# Fitting a nanobody to a strand of a hydroxylase domain

An exposed β-strand poses two chemical problems. Its backbone needs hydrogen-bond partners, while its side chains, some polar and some oily, each need suitable neighbors. Here a nanobody meets such a site on an aspartyl/asparaginyl/proline hydroxylase domain-containing protein.

Target sequence: SAISTYGEAFSVMQPGTHVWPHTGPTNCRLRMHLGLVIPAPGCRIRCTDQTREWEEGKVLIFDDSFEHEVWQEADSYRLIFIVDVWHPELSQYQRQTLSPI

Starting nanobody: EVQLVESGGGLVQPGGSLRLSCAASGFTVSDSYMSWVRQAPGKGLEWIGRISDDGDLLYNPSLKSLVTISRDNSKNTLYLQMNSLRAEDTATYYCAKLDVTENGGEFIFTIAYWGQGTTVTVSS

This is the structural model for those sequences.
Amino acid sequence: SAISTYGEAFSVMQPGTHVWPHTGPTNCRLRMHLGLVIPAPGCRIRCTDQTREWEEGKVLIFDDSFEHEVWQEADSYRLIFIVDVWHPELSQYQRQTLSPI
Amino acid sequence: EVQLVESGGGLVQPGGSLRLSCAASGFTVSDSYMSWVRQAPGKGLEWIGRISDDGDLLYNPSLKSLVTISRDNSKNTLYLQMNSLRAEDTATYYCAKLDVTENGGEFIFTIAYWGQGTTVTVSS
């Protein structure tokens, strides 16, 4: 659904992978990445002008409607769990007015 | 119509073992990427692992020593064997059929269909 948290997936990224600059399909979500297997260093994500590395057991949250880019420069696979959630600005205002329940 | 029906949950003592089953219909398990996920009360989803269409296994490292995923193609059924269970393993366990997308060196495993879940309670 377009209103609630959904879109669970996990992602395996092989060494040497570069995901070109791109944007996600909508401006209604934030994307959460939970690091499950993160070889270090070399697994990083840039969103606009901010670059961060994933860490095992830690969550990165970013707005994928902004340009982002990904590198996997480590020597073994990277595994993350992905959860998409409502964008806070939109859902904060609209939920107080339009309550989905 | 794709359906997944989990079973085998129940009350088990700490240190015990349990095998969960997922009966599938509307598609062939051996042609599909399949996964187990769980959700403890009041917690988010936790990915357990997946089996590929050719039988290749990938597990959540934090759970790898506790679980084994298998399938019986003649019964179109996926299994989750759990051992040395603890209270923190109390959860609803779900079987899932995955859609797989490849983009260069990245594989995305999206949960396309869920079962209703089977509840495991680990308690004295």
């Amino acid at each position: 659904s377009a209103i609630s948290t959904y879109g669970e997936a996990f992602s395996v990224m092989q060494p040497g992978t570069h995901v070109w600059p791109h944007t996600g399909p909508t401006n209604c979500r934030l994307r959460m990445h939970l690091g499950l297997v993160i070889p270090a260093p070399g697994c990083r994500i840039r969103c606009t002008d901010q670059t961060r590395e994933w860490e095992e057991g830690k969550v990165l949250i970013f707005d994928d409607s902004f340009e982002h880019e990904v590198w996997q420069e480590a020597d073994s696979y990277r595994l993350i769990f992905i959860v998409d959630v409502w964008h806070p600005e939109l859902s904060q205002y609209q939920r107080q007015t339009l309550s989905p329940i | 119509e794709v359906q997944l029906v989990e079973s085998g949950g129940g009350l088990v003592q700490p240190g015990g073992s349990l095998r969960l089953s997922c009966a599938a219909s509307g598609f062939t398990v051996s042609d599909s990427y399949m996964s187990w996920v769980r959700q403890a009360p009041g917690k988010g989803l936790e990915w357990i692992g997946r089996i590929s269409d050719d039988g290749d296994l990938l597990y959540n490292p934090s759970l790898k020593s506790l679980v084994t995923i298998s399938r019986d193609n003649s019964k179109n059924t996926l299994y989750l064997q759990m051992n040395s269970l603890r209270a923190e393993d109390t959860a609803t366990y779900y079987c899932a059929k995955l859609d797989v997308t490849e983009n260069g060196g990245e594989f995305i495993f999206t949960i396309a269909y869920w079962g209703q879940g089977t509840t495991v309670t680990v308690s004295s």

All structures and binding changes described here are computed, not measured. Numbering runs sequentially along each chain and follows no antibody scheme.

In the starting design, G105, F107, F109 and I111 of the binder's CDR3 loop form backbone hydrogen bonds with target Q14, V12, F10 and E8, respectively. Binder W47, R50, L98 and F109 gather around target F10, and framework residues L45 and W47 rest against target F81. Each variant below makes one replacement in the running best and is ranked against it.

## 1. T110→R

The T110→R variant is predicted to bind the target better than the starting design. Both threonine and arginine at this CDR3 position only graze target E8 and A9, so direct contacts do not explain the gain. Attraction between the positive arginine and the negative E8 is one possibility. R110 is carried forward.

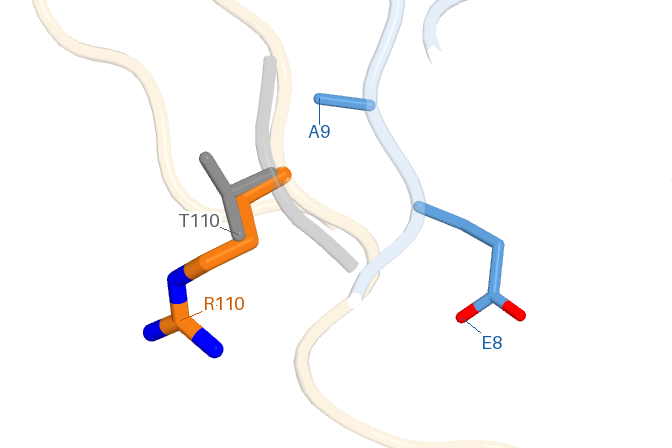
T110→R near target E8 and A9, with the old side chain gray, the new one orange and target residues blue. The close-ups each come from a single predicted structure, whose polar contacts are dashed; some don't hold up in repeat predictions, and the text doesn't count them.

## 2. I108→Y

Against the running best, I108→Y gives far weaker predicted binding. In CDR3, I108 lies against target S11, whereas the tyrosine variant has no reliable bound arrangement. A long, rigid ring may not fit where the compact isoleucine sits. I108 stays.

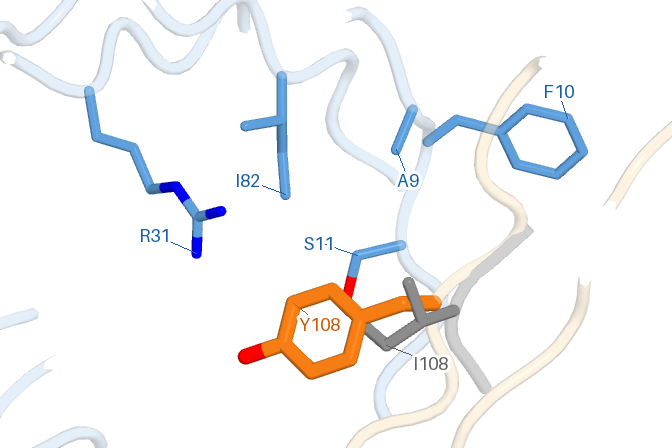
I108→Y beside target A9, F10, S11, R31 and I82.

## 3. G105→T

In the model, G105→T renders the binder much less sticky toward the target. The backbone of G105 in CDR3 hydrogen-bonds to that of target Q14; with threonine, the binder's placement becomes uncertain. Glycine permits backbone angles and close approaches that a branched residue resists, which may matter here. G105 is retained.

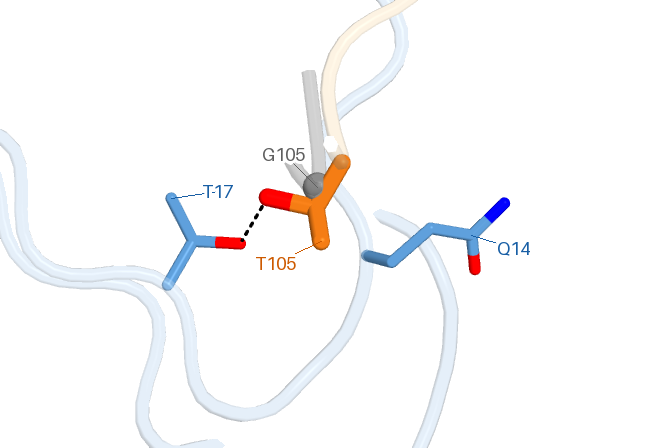
G105→T with target Q14 and T17.

## 4. R110→Y

Taken alone, R110→Y is expected to bind less tightly than the running best. Tyrosine settles against target A9, which arginine only brushes. Elsewhere, however, binder W47 loses contact with target L36, and binder G105 loses its hydrogen bond to target Q14. The local gain seems to come at the expense of the wider fit, and R110 stays.

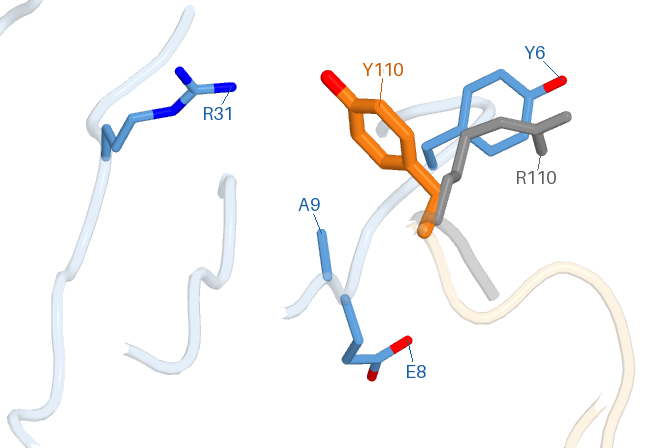
R110→Y among target Y6, E8, A9 and R31.

## 5. R110→L

The verdict on R110→L is that predicted binding worsens greatly. Arginine's light contact with target E8 and A9 gives way to a complex that cannot be modelled reliably. Leucine, like tyrosine, removes a positive charge near E8, which may contribute to both losses. The running best is unchanged.

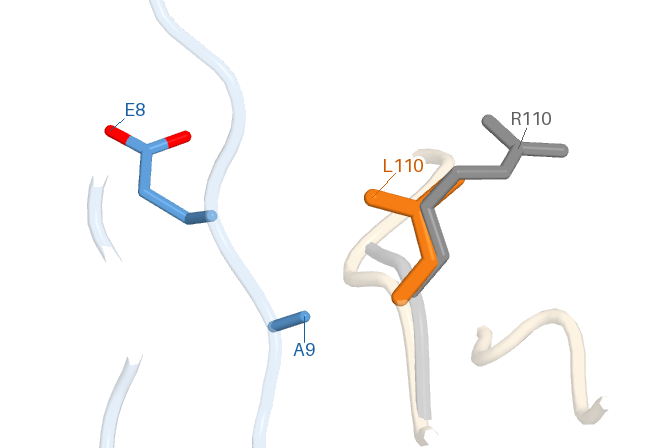
R110→L beside target E8 and A9.

## 6. R110→F

The R110→F variant is predicted to bind far worse. No dependable structure emerges to show what replaces arginine's glancing contact with target E8 and A9. Together with tyrosine and leucine, this result suggests that the position suits a flexible, charged side chain better than hydrophobic bulk. R110 is kept.

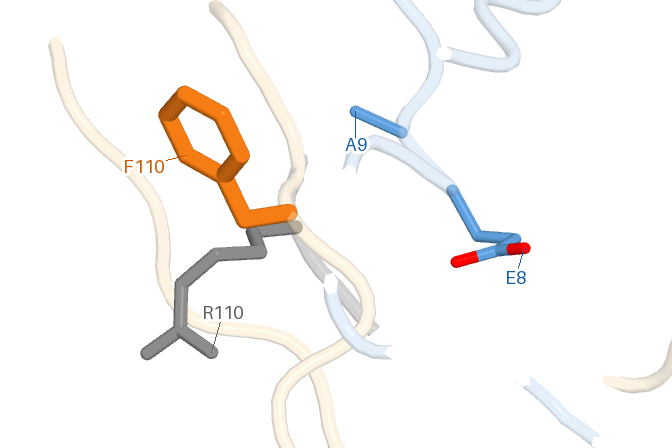
R110→F with target E8 and A9.

## 7. R50→V

Compared with the running best, R50→V is computed to be a far weaker binder. R50 in CDR2 leans on target F10, but the valine variant finds no convincing placement. Valine is probably too short to reach the ring, and it lacks the positive charge that can attract an aromatic face. R50 remains.

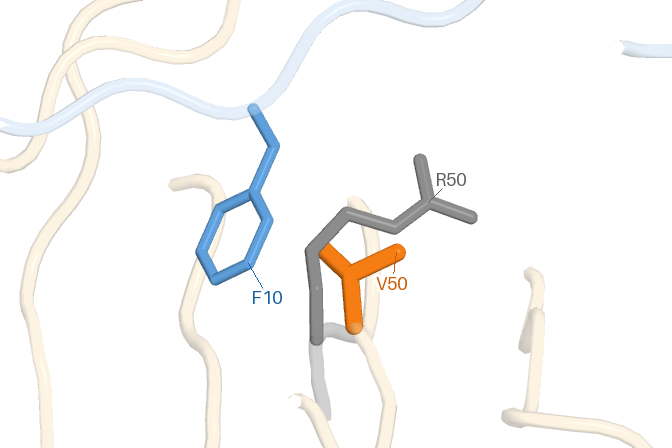
R50→V next to target F10.

## 8. G105→Q

G105→Q leaves the modelled binder much less sticky toward the target. Where glycine pairs with the backbone of target Q14, glutamine yields no trustworthy complex. Since both threonine and the more flexible glutamine fare poorly, the difficulty may lie in having a side chain here at all. G105 stays.

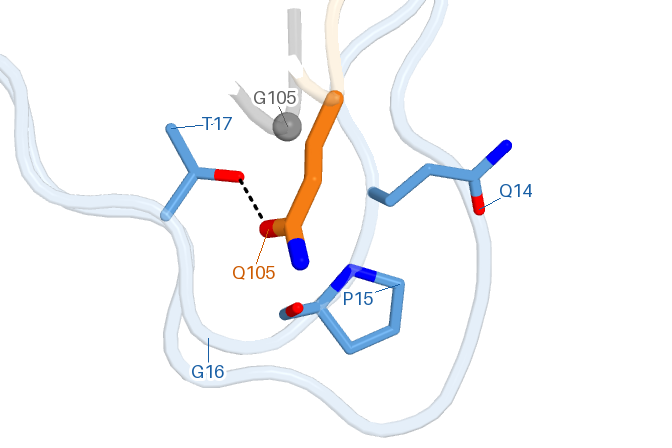
G105→Q near target Q14, P15, G16 and T17.

## 9. E106→Y

On its own, E106→Y is expected to loosen binding. In the running best, E106 of CDR3 hydrogen-bonds to target S11 and touches target M13. Tyrosine keeps the M13 contact and reaches target V19, but gives up the hydrogen bond, while the backbone of binder F107 gains one to S11.

These additions apparently do not make up for the carboxylate. Its charge may also suit nearby target R78, its salt-bridge partner in the starting design. E106 is retained.

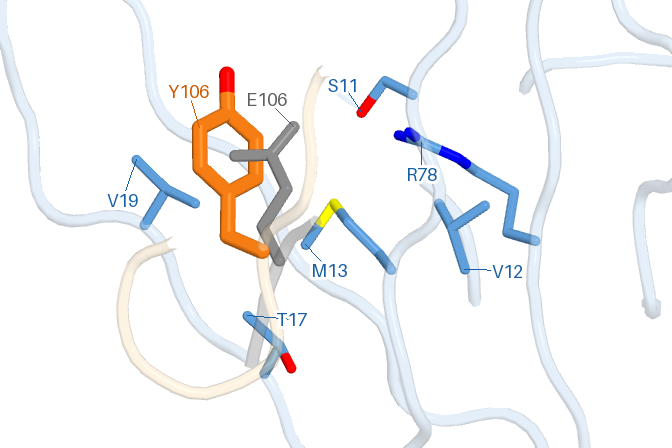
E106→Y among target S11, V12, M13, T17, V19 and R78.

## 10. I108→F

For I108→F, the computed verdict is sharply worsened binding. Isoleucine contacts target S11, while the phenylalanine variant cannot be positioned with confidence. Phenylalanine is tyrosine without the hydroxyl, so the ring itself is the likely problem in both replacements. I108 stays.

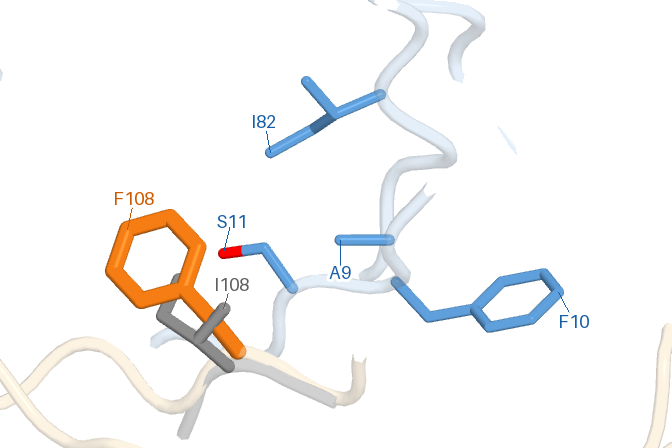
I108→F beside target A9, F10, S11 and I82.

## 11. I111→F

The I111→F variant is predicted to bind the target better. In CDR3, I111 touches target E8 and forms a backbone hydrogen bond with it. F111 no longer makes that bond, but spreads across target E8, A9, F10 and F81. Joining the two target rings in an aromatic cluster plausibly outweighs the loss. F111 is carried forward with R110.

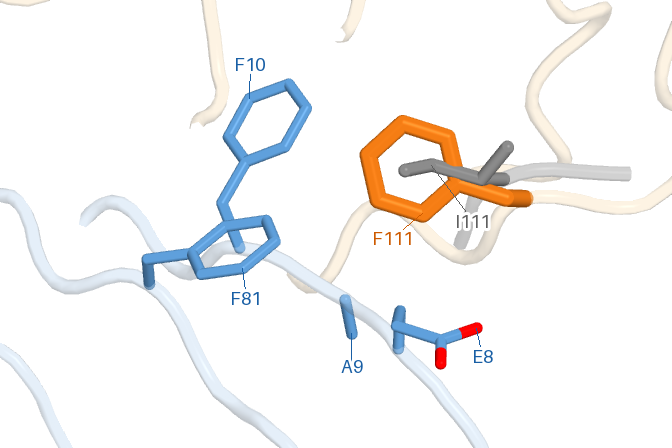
I111→F with target E8, A9, F10 and F81.

## 12. F109→W

Set against the running best, F109→W is far weaker in predicted binding. F109 in CDR3 pairs with the backbone of target F10 and nestles against F10 and V12. With tryptophan, the bound geometry is unresolved. Its double ring may be too large for a space that phenylalanine already fills. F109 is kept.

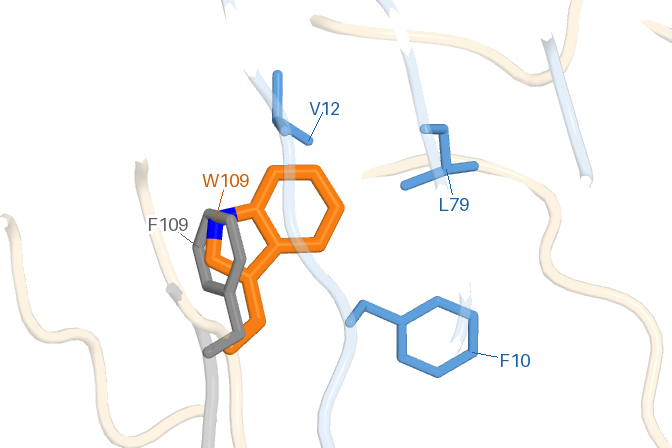
F109→W near target F10, V12 and L79.

## 13. F107→T

By prediction, F107→T makes the binder stickier toward the target. Both residues form the same backbone hydrogen bond from CDR3 to target V12, so the contacts leave the gain unexplained. Threonine favors extended backbones and may support strand pairing while removing a ring that does no evident packing on the target. T107 joins R110 and F111 in the running best.

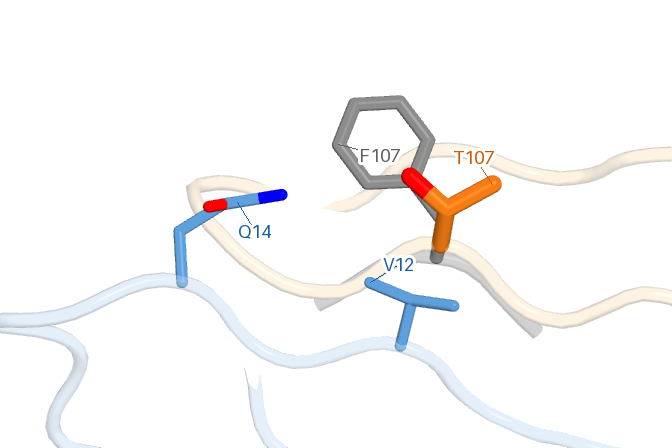
F107→T beside target V12 and Q14.

## 14. F109→V

Taken alone, F109→V is expected to bind far less tightly than the running best. Valine preserves the hydrogen bond and packing with target F10 but no longer reaches target V12. Binder L45, W47 and R50 also lose their respective contacts with target E8, F81 and F10.

Binder I108 and R110 gain contacts with target S11 and A9, apparently too little to compensate. With both larger and smaller residues disfavored, F109 seems closely matched to its space, and it stays.

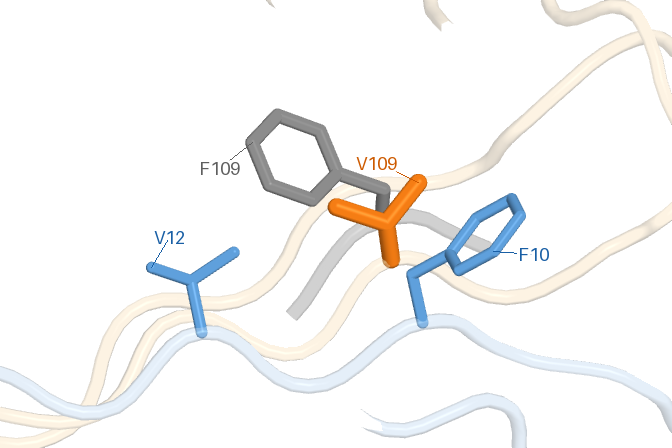
F109→V with target F10 and V12.

## 15. F111→W

The modelled verdict on F111→W is much worse binding. Tryptophan retains contact with target E8, F10 and F81 but loses target A9, against which binder R110 now rests. This small exchange hardly explains so large a drop, though the bigger ring may sit awkwardly in the aromatic cluster. F111 remains.

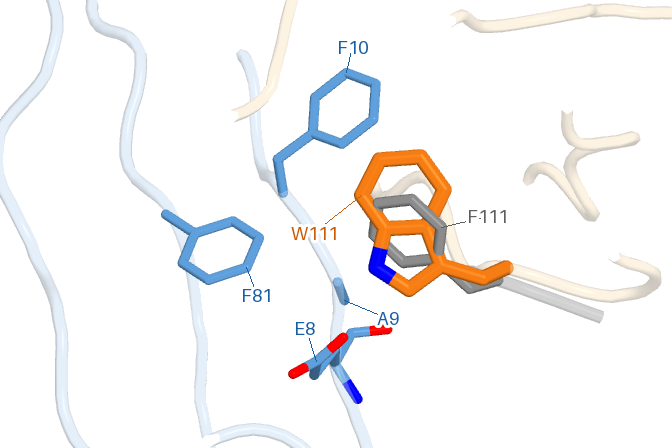
F111→W among target E8, A9, F10 and F81.

## 16. R50→Y

The R50→Y variant is predicted to bind the target far worse. Tyrosine touches target F10 as arginine does, so contact alone does not account for the difference. Valine and tyrosine both lack a positive charge, consistent with a cation–π attraction between binder R50 and that ring. R50 is retained.

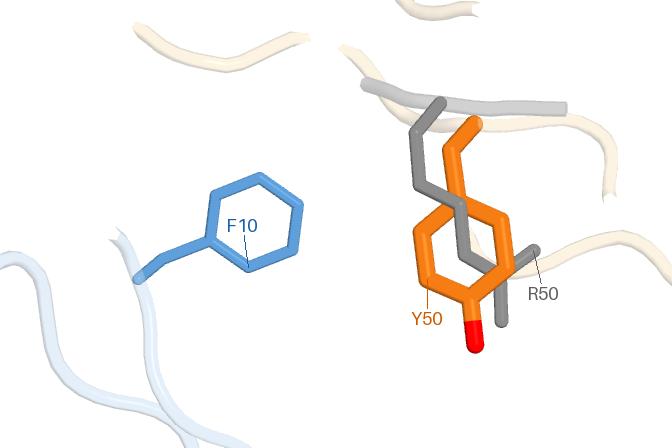
R50→Y next to target F10.

## The resulting design

The overall best is F107→T + T110→R + I111→F, which is predicted to bind far better than the start and has a confidently modelled interface.

Final sequence: EVQLVESGGGLVQPGGSLRLSCAASGFTVSDSYMSWVRQAPGKGLEWIGRISDDGDLLYNPSLKSLVTISRDNSKNTLYLQMNSLRAEDTATYYCAKLDVTENGGETIFRFAYWGQGTTVTVSS

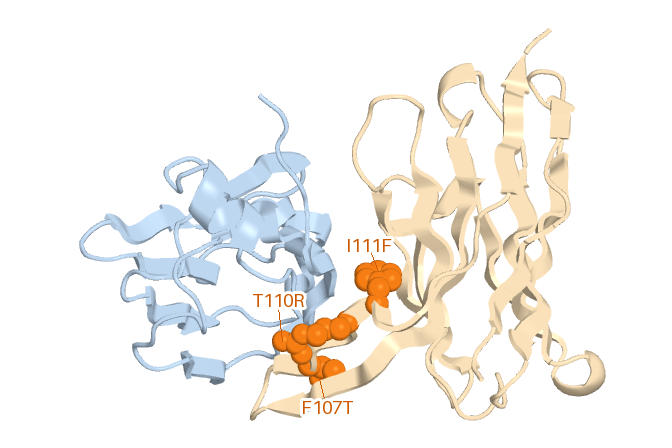
The whole final complex, with the target pale blue, the binder pale orange and the side chains that differ from the start as orange spheres.

## What this target wants from a binder

The predictions favor a CDR3 that runs along the target strand, with binder positions 105, 107 and 109 forming backbone hydrogen bonds to target Q14, V12 and F10. Packing centers on target F10, which meets binder W47, R50, L98, F109 and F111. Binder L45, W47 and F111 cover target F81, while binder L58 and P61 extend the interface to target Y77, L79, L36 and V37. Binder positions 45, 47, 58, 61 and 98 are not varied, so their preferences remain unknown.

Among the binder side chains compared, the predictions favor phenylalanine at 109 and 111, glycine at 105, glutamate at 106, threonine at 107, isoleucine at 108, and arginine at 50 and 110. They disfavor adding a side chain at 105, placing rings at 106 or 108, exchanging either arginine for a hydrophobic or aromatic residue, shrinking 109 to valine, and enlarging 109 or 111 to tryptophan. Aromatic bulk appears to help where a ring of matching size meets the target's hydrophobic patch around F10.